# Side-chain swaps in a minibinder against an IS200-like transposase domain

Our target was the Transposase IS200-like domain-containing protein from Pseudomonadota.

Target sequence: MRYRRTLIGGATYFFTVNLADRNARLLIDHIAALRAAVRHVRQAHPFEIIAWVVLPEHMHAVWILPPGDSEYPMRWNQIKGGFSRRIPSGERVSASRSSRRERGVWQRRYWEHLIRDERDLERHVDYVHWNPVKHGYVSRVVDWPFSSFHTFVRRGWLDADWGYAGDFGEGYVMGSRGSRRDLRVEM

Starting minibinder: SDFDFVEAYMTEAELEVLDEIIRRIKELRAESERAGDSAATEAEIVRKFAEIMADFLRKWKEVR

In silico complex, binder last:
């Protein structure tokens, strides 16, 4: 069943979106192609970006959709397609060979979560920014370049030395109180 | 350095609207921490969150 998605217009959503090849580095190797794809879709189908982080083979984002607009699936489809068309064809062909049902660069399924309240929003924005440290790419959040964190620092919303004081690792689960009913199996 | 998703895609006017929402969310979070966990208090905080987001959407529509 593919419409486990929550489709509420004007709402705030958290997403996790993955490449098909989880060993690839395509997203950061082609960050300019990703930027162009996102810019194009945002111009055609506006949405507000609260937070976004790009890892080598997956990304997390928090978006706000316009009033009366719930079409995040269309936006993701267009971002994914736009990225795929902008990378070299040899890399696109290699990524698509993992499965005949997964023809392309991307996993078809993604995780979405409707943000319920201000606490939920804060937790997911924090998870987005902390994610590169969680995955071991860097030891400080400020050291990961492919992140909305730097905008938060420049605007004074967070300090440059911000980091999770507790342990996000073992025992911590994103959205643990309510995330199970929103999860799409990816992990 | 290489990538700033929010500023790269948002106008200053859009960022100013987001400044306001972030400020109000931080204030609401602080209020929530002080208020305790009663069901009536939680419902009021959720209502205020909904008001903040509705105000944001109205302002955002006007600047984009």
């Amino acid at each position: 069943m593919r419409y486990r998605r929550t489709l509420i217009g004007g709402a705030t959503y958290f997403f996790t979106v993955n490449l098909a090849d989880r060993n690839a580095r395509l997203l950061i190797d082609h960050i300019a192609a990703l930027r162009a794809a996102v810019r194009h879709v945002r111009q055609a189908h506006p949405f507000e970006i609260i937070a976004w982080v790009v890892l080598p083979e997956h990304m997390h984002a928090v978006w706000i959709l316009p009033p009366g607009d719930s079409e995040y699936p269309m936006r993701w489809n267009q971002i994914k397609g736009g990225f795929s068309r902008r990378i070299p064809s040899g890399e696109r062909v290699s990524a698509s060979r993992s499965s005949r049902r997964e023809r392309g660069v991307w996993q078809r399924r993604y995780w979405e979560h409707l943000i319920r309240d201000e606490r939920d929003l804060e937790r997911h924005v924090d998870y987005v920014h902390w994610n590169p440290v969680k995955h071991g790419y860097v030891s400080r959040v400020v050291d990961w370049p492919f992140s909305s964190f730097h905008t938060f620092v420049r605007r004074g919303w967070l300090d440059a030395d911000w980091g999770y004081a507790g342990d996000f690792g073992e025992g911590y689960v994103m959205g643990s109180r309510g995330s199970r009913r929103d999860l799409r199996v990816e992990m | 350095s290489d990538f700033d998703f929010v500023e790269a895609y948002m106008t200053e006017a859009e960022l100013e609207v987001l400044d306001e929402i972030i400020r109000r969310i931080k204030e609401l979070r602080a209020e929530s921490e002080r208020a305790g966990d009663s069901a009536a208090t939680e419902a009021e905080i959720v209502r205020k969150f909904a008001e903040i987001m509705a105000d944001f959407l109205r302002k955002w529509k006007e600047v984009r």

Every structure and outcome here was computed, so each is a model's prediction about binding and none is a measurement.

## The binder's helices against the target

We began with L18T, in the binder's first helix, and predicted binding was far weaker than for the starting design, our initial reference. L18 had rested against the target's W157, and with threonine there, the binder could not be placed reliably. Threonine is shorter, more polar and less comfortable in a helix than leucine, so it probably made a poor partner for that broad aromatic ring. We kept leucine.

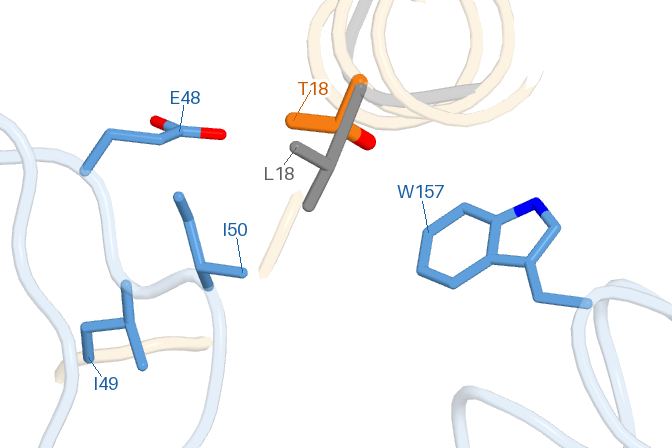
L18T is overlaid on the reference pose near target E48, I49, I50 and W157, with the old side chain in gray, the new one in orange and target residues in blue. Dashes in these pictures mark polar contacts in a single prediction; only those that persist from model to model count as bonds in the text.

I45R, in the second helix, scored far above the reference. Isoleucine had only grazed the target's E118. Arginine formed a salt bridge with target D117 and lay against E118 and R119. Nearby, binder S32 gained a backbone hydrogen bond to target R119, binder D37 gained a salt bridge to that same arginine, and binder F49 reached target I115, while binder I22 lost touch with target F152. A long, positive side chain seemed to suit these acidic residues well enough to outweigh the like charge of R119 close by. This variant became the reference.

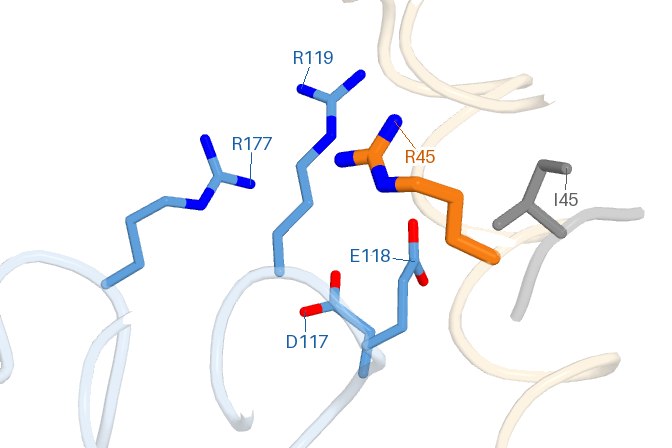
I45R is shown with target D117, E118, R119 and R177.

Back in the first helix, L18Y was expected to be a much weaker binder. On paper its contacts looked attractive: tyrosine still met target W157, added contact with I49, and hydrogen-bonded to E48 and the backbone of I49. Meanwhile, binder E14 lost its salt bridge to target R42, though it also escaped the like charge of target E48. The contacts alone did not explain so large a drop. Perhaps the bulky ring strained the fit, or its hydrogen bonds failed to repay the cost of displacing water. L18 stayed.

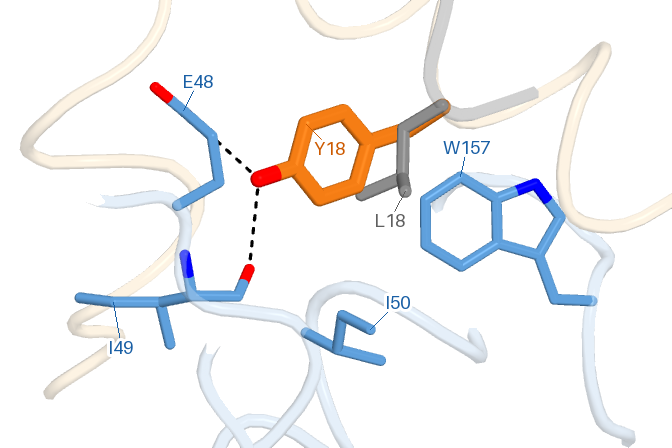
L18Y is shown with target E48, I49, I50 and W157.

F49R, in the second helix, was predicted to be severely damaging. The binder's phenylalanine had nestled among target I115, R116, D117, E118 and L121, and the arginine variant gave no trustworthy pose. Given those acidic neighbors, you might have expected a positive charge to be welcome. But the ring probably relied on the nonpolar surface of I115 and L121 and the carbon-rich parts of the charged residues, where a new charge would be costly to bury. The reference was unchanged.

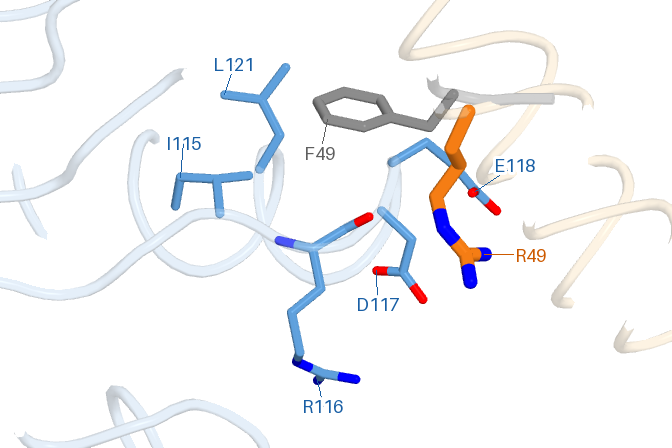
F49R is overlaid on the reference pose among target I115, R116, D117, E118 and L121.

## The N-terminal loop and the region around target E118

V6Q, in the binder's N-terminal loop, was predicted to be neutral. Valine had touched target I49, S148 and T151. Glutamine kept the contacts with S148 and T151 and made hydrogen bonds to the backbone of I49 and I50, while binder F3 picked up target H150. Trading some nonpolar contact for hydrogen bonds apparently came out even, and we did not carry the swap forward.

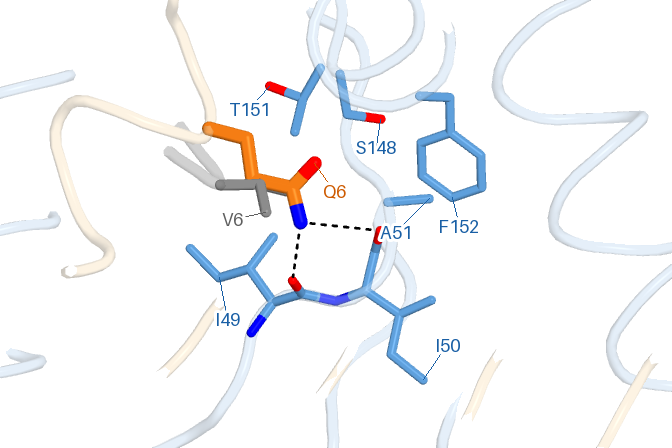
V6Q is shown with target I49, I50, A51, S148, T151 and F152.

With F49K, in the second helix, predicted binding was far weaker. In place of the ring's fit along target I115 to E118 and L121, we had no dependable bound structure to inspect. Lysine does offer a hydrocarbon stem, but it is narrow, flexible and charged at the tip, and it likely could not stand in for a flat hydrophobic face. We retained phenylalanine.

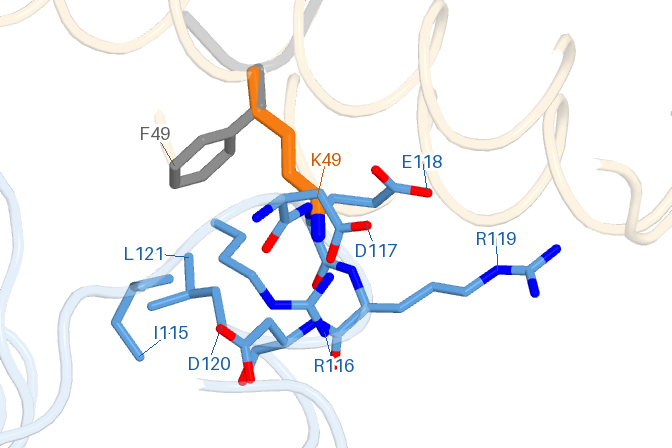
F49K is overlaid on the reference pose beside target residues I115 through L121.

E42R, a charge reversal earlier in that helix, scored about level with the reference. Neither glutamate nor arginine held a lasting contact with the target. Binder K26 stopped lying against target W157, at no evident cost. Position 42 sat only about a helical turn from binder R45, which suggested that the benefit of arginine there came from its particular partners more than from extra positive charge in general. E42 remained.

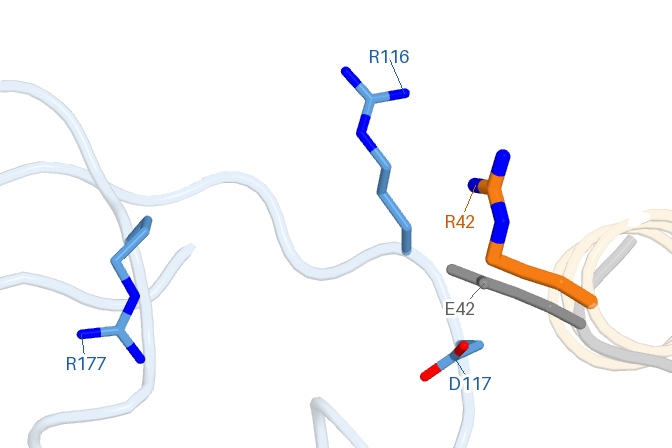
E42R is shown with target R116, D117 and R177.

R29W, in the first helix, was predicted to be strongly deleterious. The binder's arginine had stretched along target E118, R119 and E122, forming a salt bridge with E122 despite the nearby positive charge of R119. The tryptophan variant did not settle into a credible pose. Losing the charge pair could have been responsible, as could forcing a large, rigid ring onto a polar surface, and this swap could not separate the two. We kept R29.

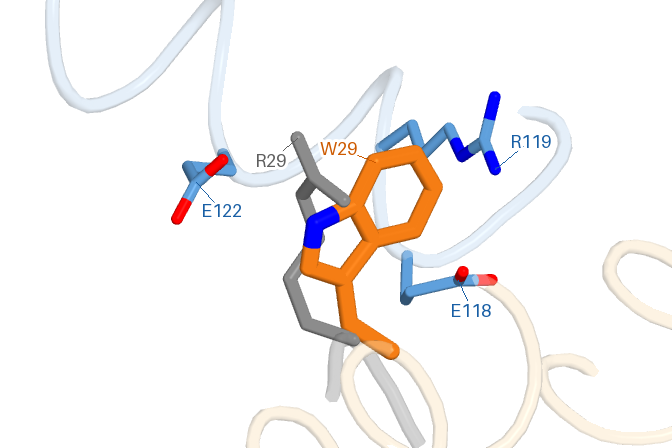
R29W is overlaid on the reference pose near target E118, R119 and E122.

## The surfaces near target E48, T151 and W157

W60M, toward the end of the second helix, was predicted to be advantageous. Tryptophan had covered target P46, F47, E48 and P66 and donated a hydrogen bond to E48, whereas methionine merely brushed E48. Elsewhere, binder F3 gained contact with target R35, binder D4 with target S148, and binder F56 with target I50. Binder E14 gave up both its salt bridge to target R42 and its unfavorable closeness to target E48.

The local contacts did not account for the improvement. One possibility was that a slimmer, more flexible side chain let the rest of the binder seat itself better. This variant, carrying I45R+W60M, became the reference.

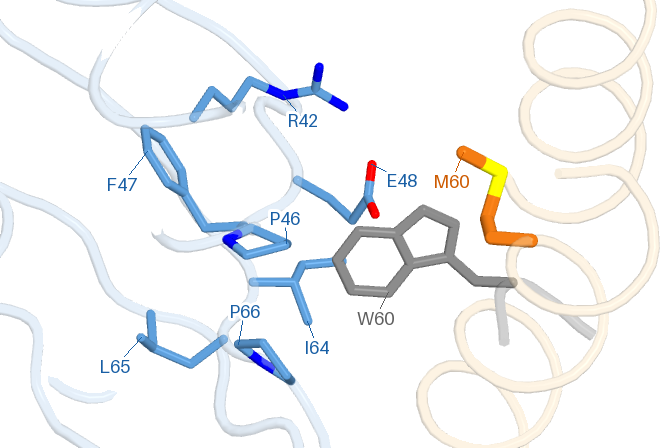
W60M is shown with target R42, P46, F47, E48, I64, L65 and P66.

I22V, in the first helix, left predicted binding essentially unchanged. Valine, one carbon smaller, met target W157 as isoleucine had. Around it, binder D4 exchanged its contact with target S148 for a backbone hydrogen bond to target R35, and binder V46 and F49 reached target R116 and T12, respectively. Binder R45 lost a salt bridge to target E118 that it had made in the reference. These shifts seemed to balance, and the reference stood.

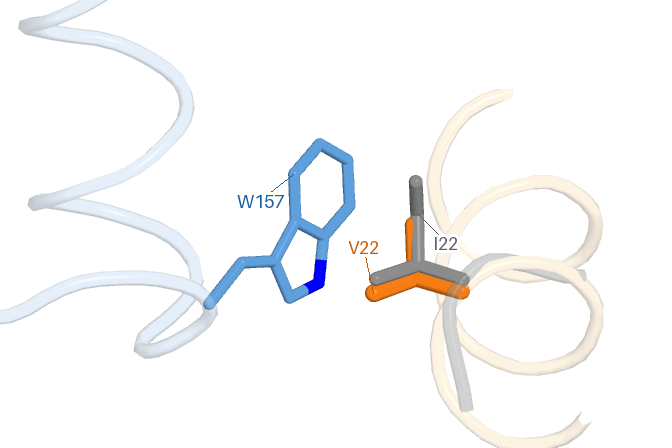
I22V is shown with target W157.

V6I, in the N-terminal loop, was predicted to be tolerated, with no real gain. In this reference, valine touched target I49 and T151, while isoleucine touched S148 and T151. Binder D4 lost its contact with target S148 and its hydrogen bond to the backbone of T151, and binder Y9 lost a backbone hydrogen bond to target R42. Together with the glutamine variant, this suggested that position 6 could accept moderately sized side chains of quite different polarity. We stayed with valine.

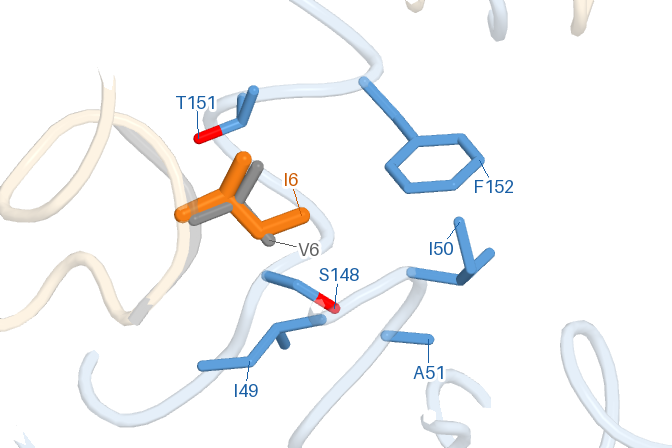
V6I is shown with target I49, I50, A51, S148, T151 and F152.

I22M scored about the same as the reference. Where isoleucine had met only target W157, methionine also reached F152. Binder V46 and F49 again picked up target R116 and T12. Against that, binder K26 lost its hydrogen bond to the backbone of target W157, and binder D4 let go of target S148 and the backbone of T151. Isoleucine, valine and methionine thus looked interchangeable, plausibly because each put a nonpolar surface against W157. I22 was retained.

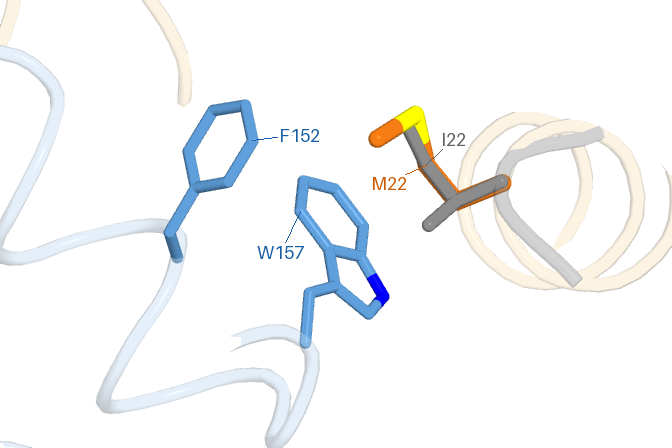
I22M is shown with target F152 and W157.

## The patches around target R116 and F146

For V46E, in the second helix, the predicted effect was neutral. Valine had made only glancing contact with target R116 and D117, whereas glutamate lay against R116 and formed a salt bridge with it. Binder F49 gained target T12, and binder D4 lost target S148. A surface salt bridge often adds little, because both partners are already well served by water, and that may have been the case here. We left V46 in place.

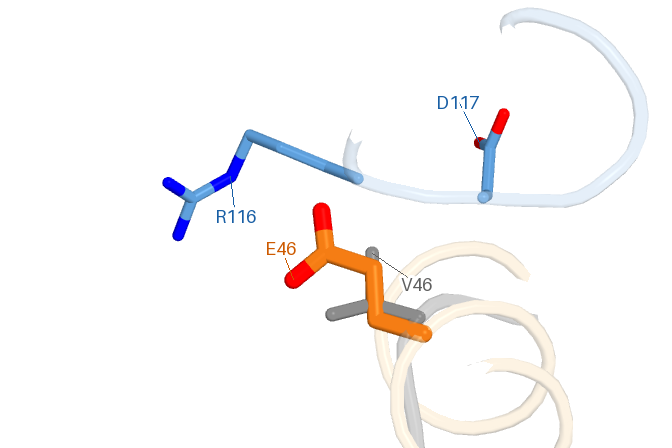
V46E is shown with target R116 and D117.

F3I, near the binder's N-terminus, was expected to bind about as well as the reference. Phenylalanine had leaned on target I31 and R35, and isoleucine found F146 instead, while binder D4 again lost target S148. The end of the loop seemed adaptable enough to exchange one nonpolar resting place for another. The swap was not carried forward.

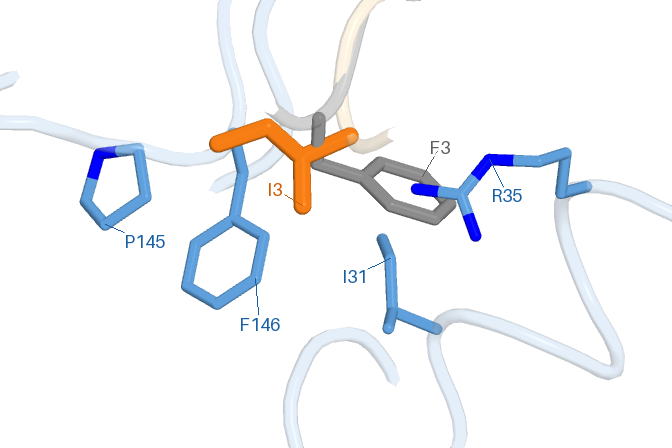
F3I is shown with target I31, R35, P145 and F146.

F49N, in the second helix, scored far below the reference. The ring had spanned target I115 to E118 and L121, and with asparagine no reliable complex emerged. Asparagine is polar but uncharged, so positive charge alone could not explain the losses at this position. The simplest reading of the arginine, lysine and asparagine variants was that each removed a large hydrophobic anchor. F49 stayed.

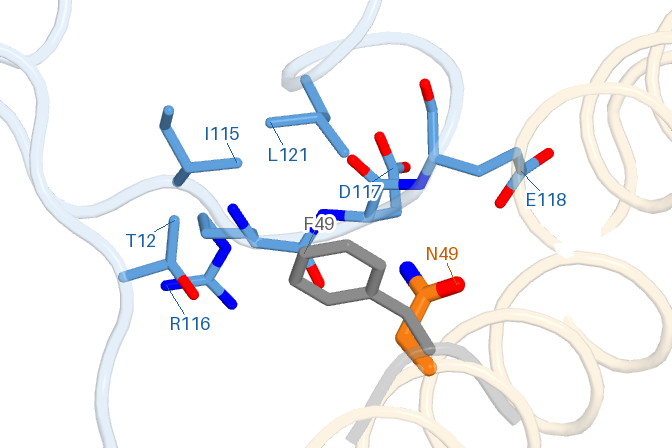
F49N is overlaid on the reference pose among target T12, I115, R116, D117, E118 and L121.

## The whole interface

The best design in the series was I45R+W60M, whose predicted binding was far stronger than that of the starting design.

Final sequence: SDFDFVEAYMTEAELEVLDEIIRRIKELRAESERAGDSAATEAERVRKFAEIMADFLRKMKEVR

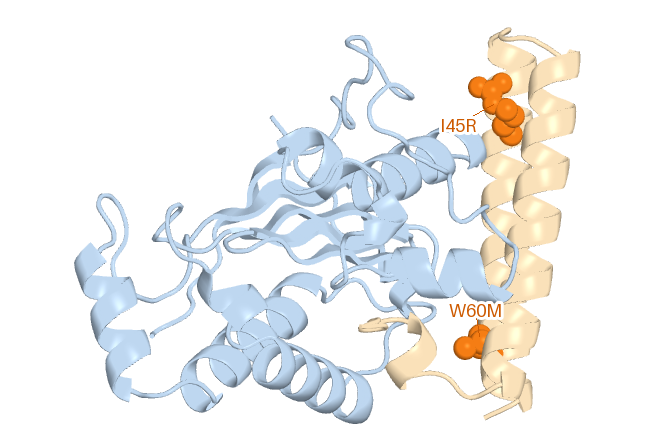
The final complex is shown with the target in pale blue, the binder in pale orange and the side chains of I45R+W60M as orange spheres.

So what did this target want from a binder? The predictions favored a hydrophobic ring at binder position 49, against target I115 and L121, and leucine at position 18, against target W157. They also favored arginines at binder positions 29 and 45, the first paired with target E122 and the second with target D117 and E118. At binder position 60, they preferred methionine to the bulkier tryptophan.

Binder positions 3, 6, 22, 42 and 46 accepted the swaps we tried without predicted benefit. Binder F5 and Y9 supplied aromatic contacts around target V38, and binder D4, E7, E12 and D19 paired with target R154 or R155, but no variant tested their importance.

The swaps to avoid, by these predictions, were polar or charged residues at binder position 49, threonine or tyrosine at 18, and tryptophan at 29. An added hydrogen bond or salt bridge was no guarantee of a gain. The predictions favored keeping the hydrophobic anchors intact and placing positive charge where it could reach the target's acidic patch.